# Fitting a nanobody to the strands of a YgdI/YgdR-like lipoprotein

A surface of exposed strands poses a chemical problem: its polar groups are already satisfied by water, and a binder must compensate for each one it covers. The target here, an enterobacterial YgdI/YgdR-like lipoprotein with an SH3-like domain, presented such a surface, mixing threonines and charged residues with a few hydrophobic side chains and a loop tyrosine. All structures and binding outcomes below came from computation, with nothing measured.

Target sequence: MKKAHIFASLSFVTLLLTGCTTTYVMTTTSGSTIETQGKPEQDPGTGLTKYADAYGYHRVIKSSDVKQIDKGKTVLTW

Starting nanobody: EVQLVESGGGVVQPGGSLRLSCVASRIIVSRHTMAWYRQTPGNQRDWLATITISGYLNYADSVKGRFTVSRDNAKNTVYLQMNSLRPEDTALYYCRDDRYDYWGQGTLVTVSS

In silico complex, binder last:
Amino acid sequence: MKKAHIFASLSFVTLLLTGCTTTYVMTTTSGSTIETQGKPEQDPGTGLTKYADAYGYHRVIKSSDVKQIDKGKTVLTW
Amino acid sequence: EVQLVESGGGVVQPGGSLRLSCVASRIIVSRHTMAWYRQTPGNQRDWLATITISGYLNYADSVKGRFTVSRDNAKNTVYLQMNSLRPEDTALYYCRDDRYDYWGQGTLVTVSS
Repeated sequence: MKKAHIFASLSFVTLLLTGCTTTYVMTTTSGSTIETQGKPEQDPGTGLTKYADAYGYHRVIKSSDVKQIDKGKTVLTW
Repeated sequence: EVQLVESGGGVVQPGGSLRLSCVASRIIVSRHTMAWYRQTPGNQRDWLATITISGYLNYADSVKGRFTVSRDNAKNTVYLQMNSLRPEDTALYYCRDDRYDYWGQGTLVTVSS
């Protein structure tokens, strides 16, 4: 009986310790692929797009170099 | 130091298939965006296919529908399945780690009758 409560508690704690992030994929005009953590933020006033790359670094790219932005998967993050 | 080792190249007839492998060491392929490129003599390397950390697949128009990128995380390996090969697919094929910009030495694919 106590084993079932411990098992359920561990499962619940494990789920609470994980975060979720929706990835996006930018295809550049050169054909390369940039996966992001969260939605890229396009600023028409500056002509720049800010994003967090797949490795957690904050980056900036010219919006004119971005051909396409696709919504990716929602993944667990750590 | 990171090593990427491509294999599976060879000589095939037009319409044939090959599967290229890229075995990685000192990185975990599922934690890096990985890509395939090819190069013909006198030209820049052309991007072909990408598999992202989340498993998103992206392809150049010239190979879409014929090539498939995949990975096997247990073997720390990225694959390029090439079907319906054409003489213009003859090239040196490279695996690339996007995170650190490491390249393999390449594996030669020749498509000729």

Residues are numbered sequentially along each chain, without an antibody numbering scheme. Substitutions were always in the nanobody, and each step was compared with the working design, the best one up to that point.

## CDR1 and the target's tyrosine loop

Step 1 made Arg31→Lys + His32→Thr + Thr33→Ile. The old arginine and histidine only grazed target Tyr55, while the nanobody's Thr33 hydrogen-bonded to it through the backbone. The trio was predicted to boost binding and became the working design. Lys31 remained peripheral, Thr32 gained a hydrogen bond to target Tyr55, and Ile33 kept the backbone bond while packing against target Glu35. Either new contact may have helped, as even glutamate offers nonpolar carbons to pack against.

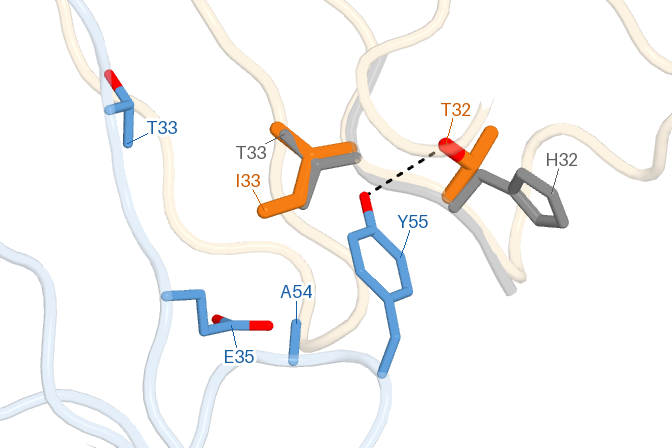
Thr33→Ile and His32→Thr near target Thr33, Glu35, Ala54 and Tyr55, with old side chains gray, new ones orange and target residues blue. Only one of the repeated predictions is pictured each time, with dashes for its possible hydrogen bonds; the text follows the consensus of the predictions, so the two can differ.

## CDR2 along the Glu35 strand

Step 2 combined Ile53→Met + Ser54→Ala + Asp98→Ala. Ile53 had rested on target Tyr55 and made a backbone hydrogen bond to target Glu35. Ser54 had hydrogen-bonded to target Glu35 and Lys73, and Asp98 to target Tyr55. By the model, this variant was far less likely to bind. It had no reliable placement, possibly because the alanines removed two hydrogen-bonding side chains.

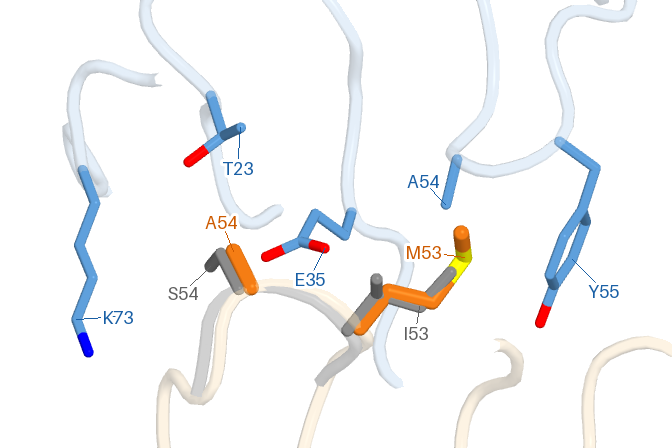
Ile53→Met and Ser54→Ala, overlaid on the earlier pose, near target Glu35, Tyr55 and Lys73.

Step 3 tested Ile53→Leu alone, at the same contact with target Glu35 and Tyr55. This was predicted to be beneficial and was carried forward. Leucine preserved both interactions and also reached target Ala54, suggesting that branching farther from the backbone suited this loop. Elsewhere, nanobody Tyr56 settled against target Gly72 but lost its hydrogen bond to target Asp70, and nanobody Thr32 lost its bond to target Tyr55. Neither bond, it seems, was essential.

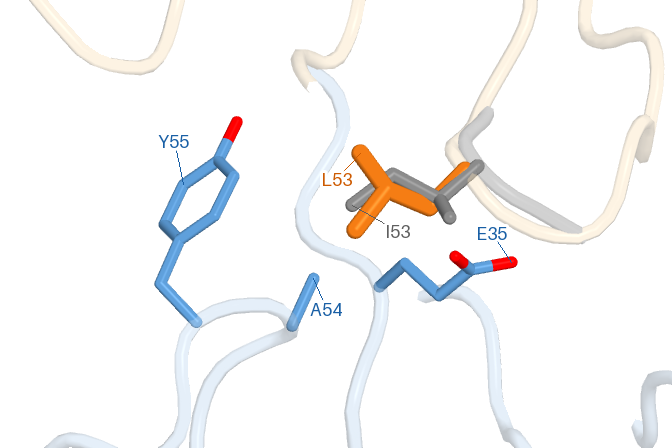
Ile53→Leu beside target Glu35, Ala54 and Tyr55.

In step 4, Lys31→Phe + Ser54→Gly + Asn58→Ser changed a residue that brushed target Tyr55, the serine bonded to target Glu35 and Lys73, and an asparagine bonded to target Thr27 and Thr33. The result was far inferior by the score, with no dependable complex. Glycine may have loosened CDR2, and serine may have been too short to bridge the threonines.

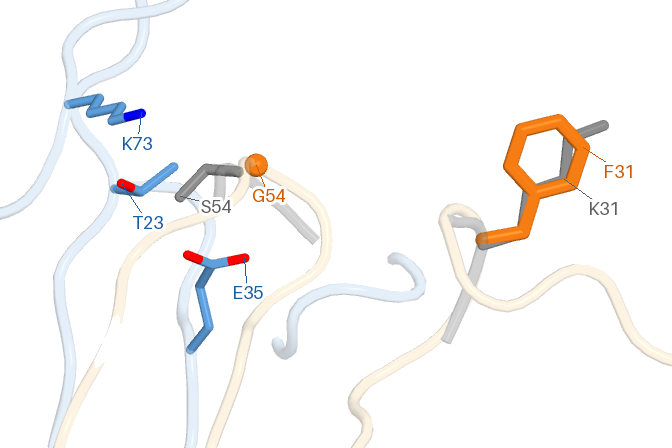
Ser54→Gly and Lys31→Phe, overlaid on the earlier pose, with target Thr23, Glu35 and Lys73.

Step 5 introduced Ser54→Leu + Gly55→Ile + Arg99→Leu. Beside Ser54 and its hydrogen bonds, nanobody Gly55 had lightly touched target Lys73, while Arg99 lay against target Tyr55. The set was predicted to diminish binding sharply, and no convincing pose emerged. Leucine cannot offer a side-chain hydrogen bond to glutamate, and isoleucine may not have tolerated the backbone shape that glycine allowed.

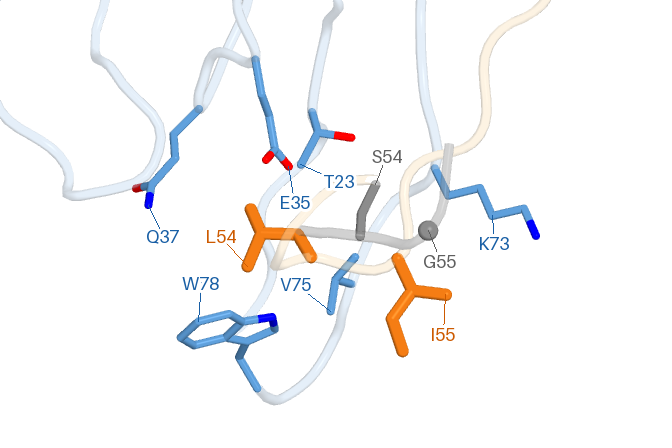
Ser54→Leu and Gly55→Ile near target Thr23, Glu35, Lys73 and Val75.

Step 6 made Thr50→Ser + Ser54→Thr + Tyr56→Phe. Thr50 had packed against and hydrogen-bonded to target Thr33, Ser54 had engaged target Glu35 and Lys73, and Tyr56 had lain on target Val25 and Gly72. Superior by the score, this became the working design.

Ser50 retained its predecessor's contacts. Thr54 kept the serine's hydrogen bonds and added packing against target Glu35, while Phe56 lay on target Val25 and Asp70. Nanobody Ile33 now also reached target Thr33 and Ile34, and framework Trp47 reached target Thr27. The gain plausibly came from closer packing with the polar contacts intact, though no single substitution could be credited.

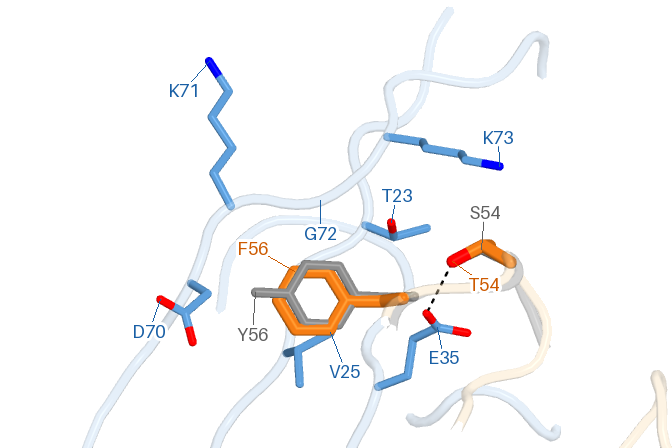
Tyr56→Phe and Ser54→Thr near target Val25, Glu35, Asp70 and Lys73.

## Around the target's Val25 and Thr33

Step 7 tried Phe56→Leu + Asn58→His + Asp98→Ser. These positions had supplied the ring on target Val25 and Asp70, the hydrogen bonds to target Thr27 and Thr33, and a hydrogen bond to target Tyr55. The combination was predicted to be strongly deleterious. No trustworthy pose remained to show why, but histidine and serine, although polar, would present their bonding atoms at different distances and angles.

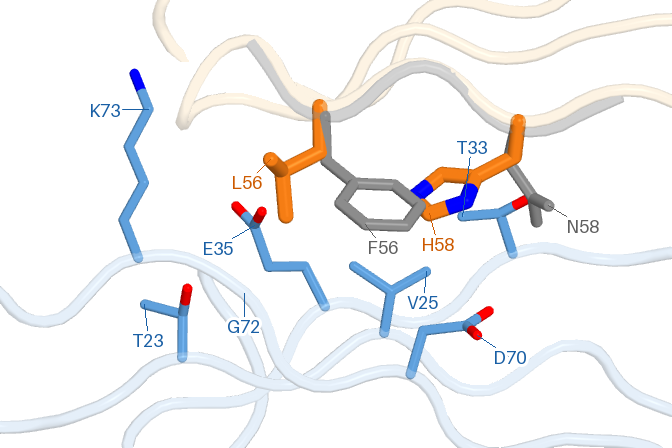
Asn58→His and Phe56→Leu, overlaid on the earlier pose, near target Val25, Thr33 and Asp70.

Step 8 was the single substitution Ser50→Asp, at the hydroxyl bonded to target Thr33. It made the nanobody far less likely to bind, by the model, and left its placement unresolved. Both serine and threonine had been accommodated here, so the likely problem was charge. Burying a carboxylate costs much hydration, which a neutral threonine partner can hardly repay.

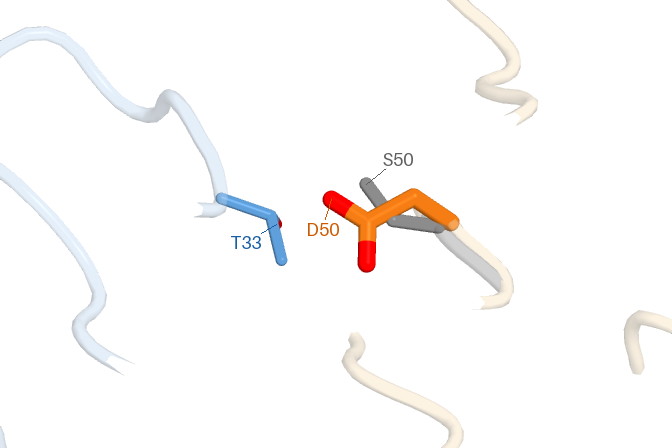
Ser50→Asp, overlaid on the earlier pose, facing target Thr33.

Step 9 brought together Ile33→Ala + Phe56→Tyr + Asp98→Asn. Ile33 had spanned target Thr33, Ile34 and Glu35, Phe56 had covered target Val25 and Asp70, and Asp98 had bonded to target Tyr55. Predicted binding diminished greatly, and the model found no credible arrangement. Because tyrosine had served at position 56 earlier, the lost isoleucine packing or aspartate charge seemed the likelier cause.

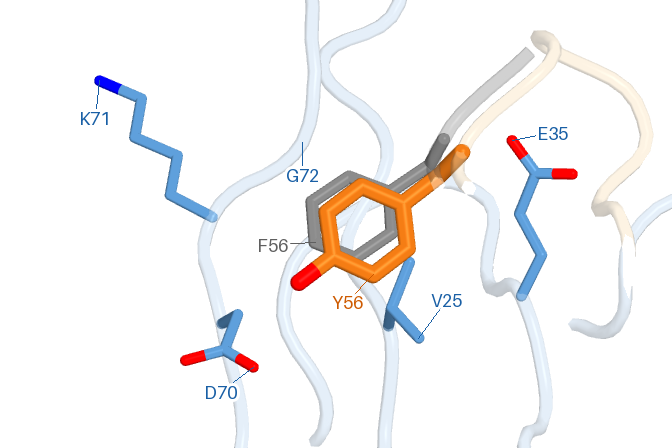
Phe56→Tyr near target Val25, Glu35 and Asp70.

In step 10, Ser50→Ala + Thr54→Ser + Phe56→Lys altered the contacts with target Thr33, with target Glu35 and Lys73, and with target Val25 and Asp70, respectively. This design was far inferior by the score and could not be placed with confidence. Serine had already functioned at position 54, which pointed toward the missing hydroxyl at 50 or the missing ring at 56. Nearby target Asp70 did not suffice to make this lysine-bearing variant favorable.

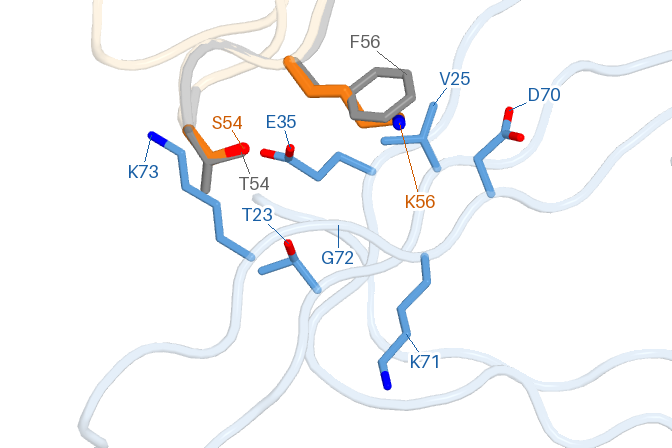
Phe56→Lys and Thr54→Ser, overlaid on the earlier pose, near target Val25, Glu35, Asp70 and Lys73.

## Glu35 and its neighbors

Step 11 made only Thr54→His, replacing the residue that packed against target Glu35 and hydrogen-bonded to it and to target Lys73. The substitution was predicted to be deleterious. Histidine still bonded to both and even reached target Thr23 and Val75, but the backbone hydrogen bonds from nanobody positions 53 and 54 to target Glu35 disappeared. The larger ring probably displaced the loop, at a cost that its extra packing did not cover.

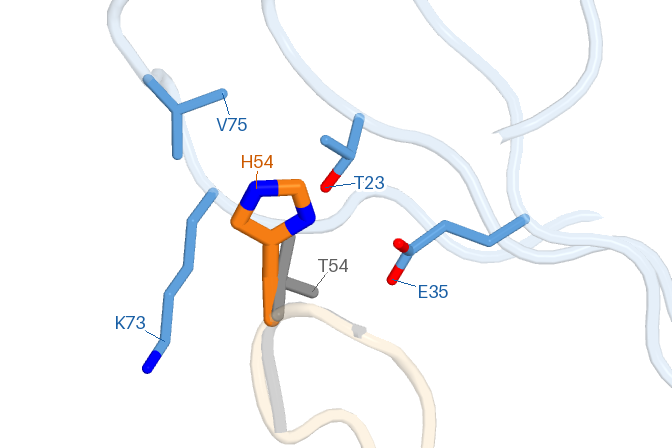
Thr54→His among target Thr23, Glu35, Lys73 and Val75.

Step 12 applied Ile33→Gln + Ser50→Gly + Asp98→Tyr. The old residues had packed along target Thr33 to Glu35, bonded to target Thr33, and bonded to target Tyr55, respectively. The model rated binding much less likely and gave no firm pose. A polar amide in place of hydrophobic packing, a deleted hydroxyl or a bulky new ring could each have been responsible.

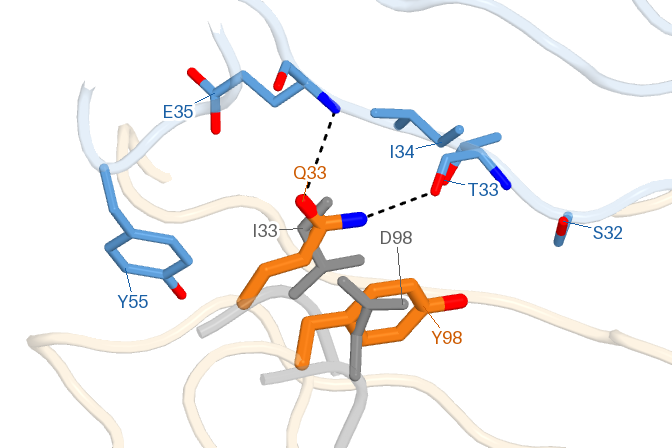
Ile33→Gln and Asp98→Tyr near target Thr33, Ile34, Glu35 and Tyr55.

Step 13 used Ser50→Thr + Leu53→Ala + Thr54→Ser. Ser50 had contacted target Thr33, Leu53 had packed on target Ala54 and Tyr55, and Thr54 had held target Glu35 and Lys73. These changes were predicted to be severely deleterious, with no well-defined complex. Two of them restored residues present in earlier working designs, so suspicion fell on the alanine, probably too short to reach the tyrosine loop, although it was not tested alone.

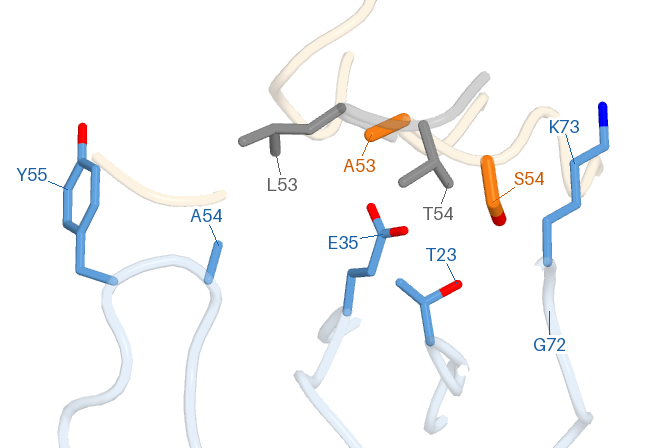
Thr54→Ser and Leu53→Ala near target Glu35, Ala54, Tyr55 and Lys73.

Step 14 isolated Ile33→Met, where isoleucine had packed across target Thr33, Ile34 and Glu35 and made a backbone bond to target Tyr55. The variant was inferior by the score. Methionine kept that bond and the contact with target Thr33 but lost the other two, and nanobody Trp47 no longer packed on target Thr27. A compact, branched side chain apparently fitted this strand better than a long, flexible one.

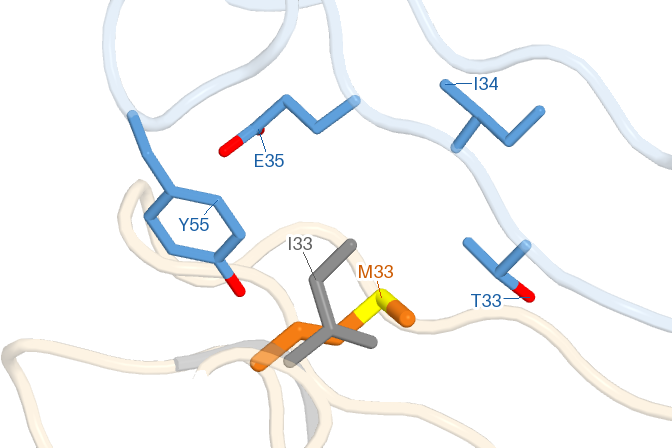
Ile33→Met beside target Thr33, Ile34, Glu35 and Tyr55.

## The Tyr55 and Val25 flanks

Step 15 combined Thr32→Ser + Ile33→Val + Phe56→Leu. Thr32 had skimmed target Tyr55, Ile33 had lain along the target's Glu35 strand, and Phe56 had covered target Val25 and Asp70. The combination was predicted to diminish binding heavily, and the pose became uncertain. Each substitution was conservative, but all three made side chains smaller, perhaps removing too much contact surface.

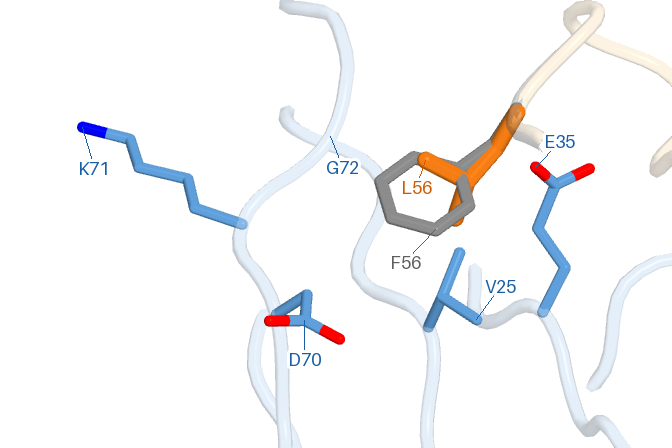
Phe56→Leu, overlaid on the earlier pose, near target Val25, Glu35 and Asp70.

Step 16 made Thr32→Tyr + Phe56→Leu + Arg99→Leu, changing the light contact with target Tyr55, the ring on target Val25 and Asp70, and the arginine lying against target Tyr55. This variant was far less likely to bind, by the model, and lacked a reliable pose. Every variant with Leu56 had fared badly, consistent with a preference for a flat ring, but other substitutions always accompanied it.

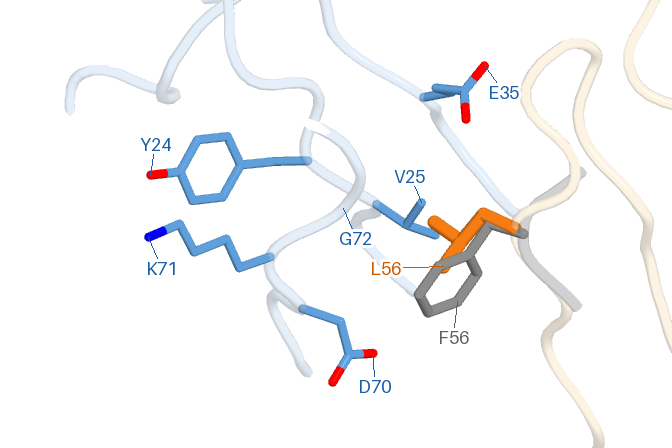
Phe56→Leu, overlaid on the earlier pose, near target Tyr24, Val25 and Asp70.

## The interface as a whole

The best design came from step 6 and carried Arg31→Lys + His32→Thr + Thr33→Ile + Thr50→Ser + Ile53→Leu + Ser54→Thr + Tyr56→Phe. It was far superior to the starting nanobody by the score, with a confidently predicted interface.

Final nanobody: EVQLVESGGGVVQPGGSLRLSCVASRIIVSKTIMAWYRQTPGNQRDWLASITLTGFLNYADSVKGRFTVSRDNAKNTVYLQMNSLRPEDTALYYCRDDRYDYWGQGTLVTVSS

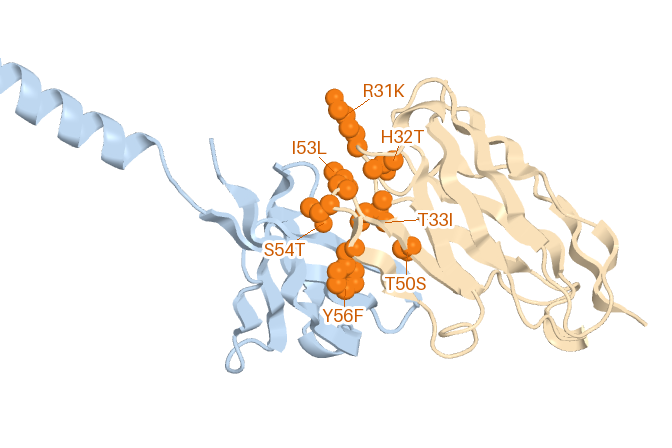
The final complex, with the target pale blue, the nanobody pale orange and the side chains that differ from the start as orange spheres.

The predictions favored an interface centered on CDR2, with nanobody Thr52, Leu53 and Thr54 hydrogen-bonding to target Glu35. Positions 50 and 54 suited small hydroxyl side chains. Around them, the model preferred well-fitted hydrophobic residues: isoleucine at 33 along the strand, leucine at 53 against the tyrosine loop, and an aromatic ring at 56 over target Val25.

Nanobody Trp47, Asn58, Asp98 and Arg99 completed the interface and seemed worth retaining, although Trp47 was never varied and the others changed only in combinations. The single substitutions argued most clearly against a negative charge at 50, a bulky ring at 54 and a flexible methionine at 33. Overall, the predictions favored adding packing only where it left the backbone hydrogen bonds to target Glu35 intact.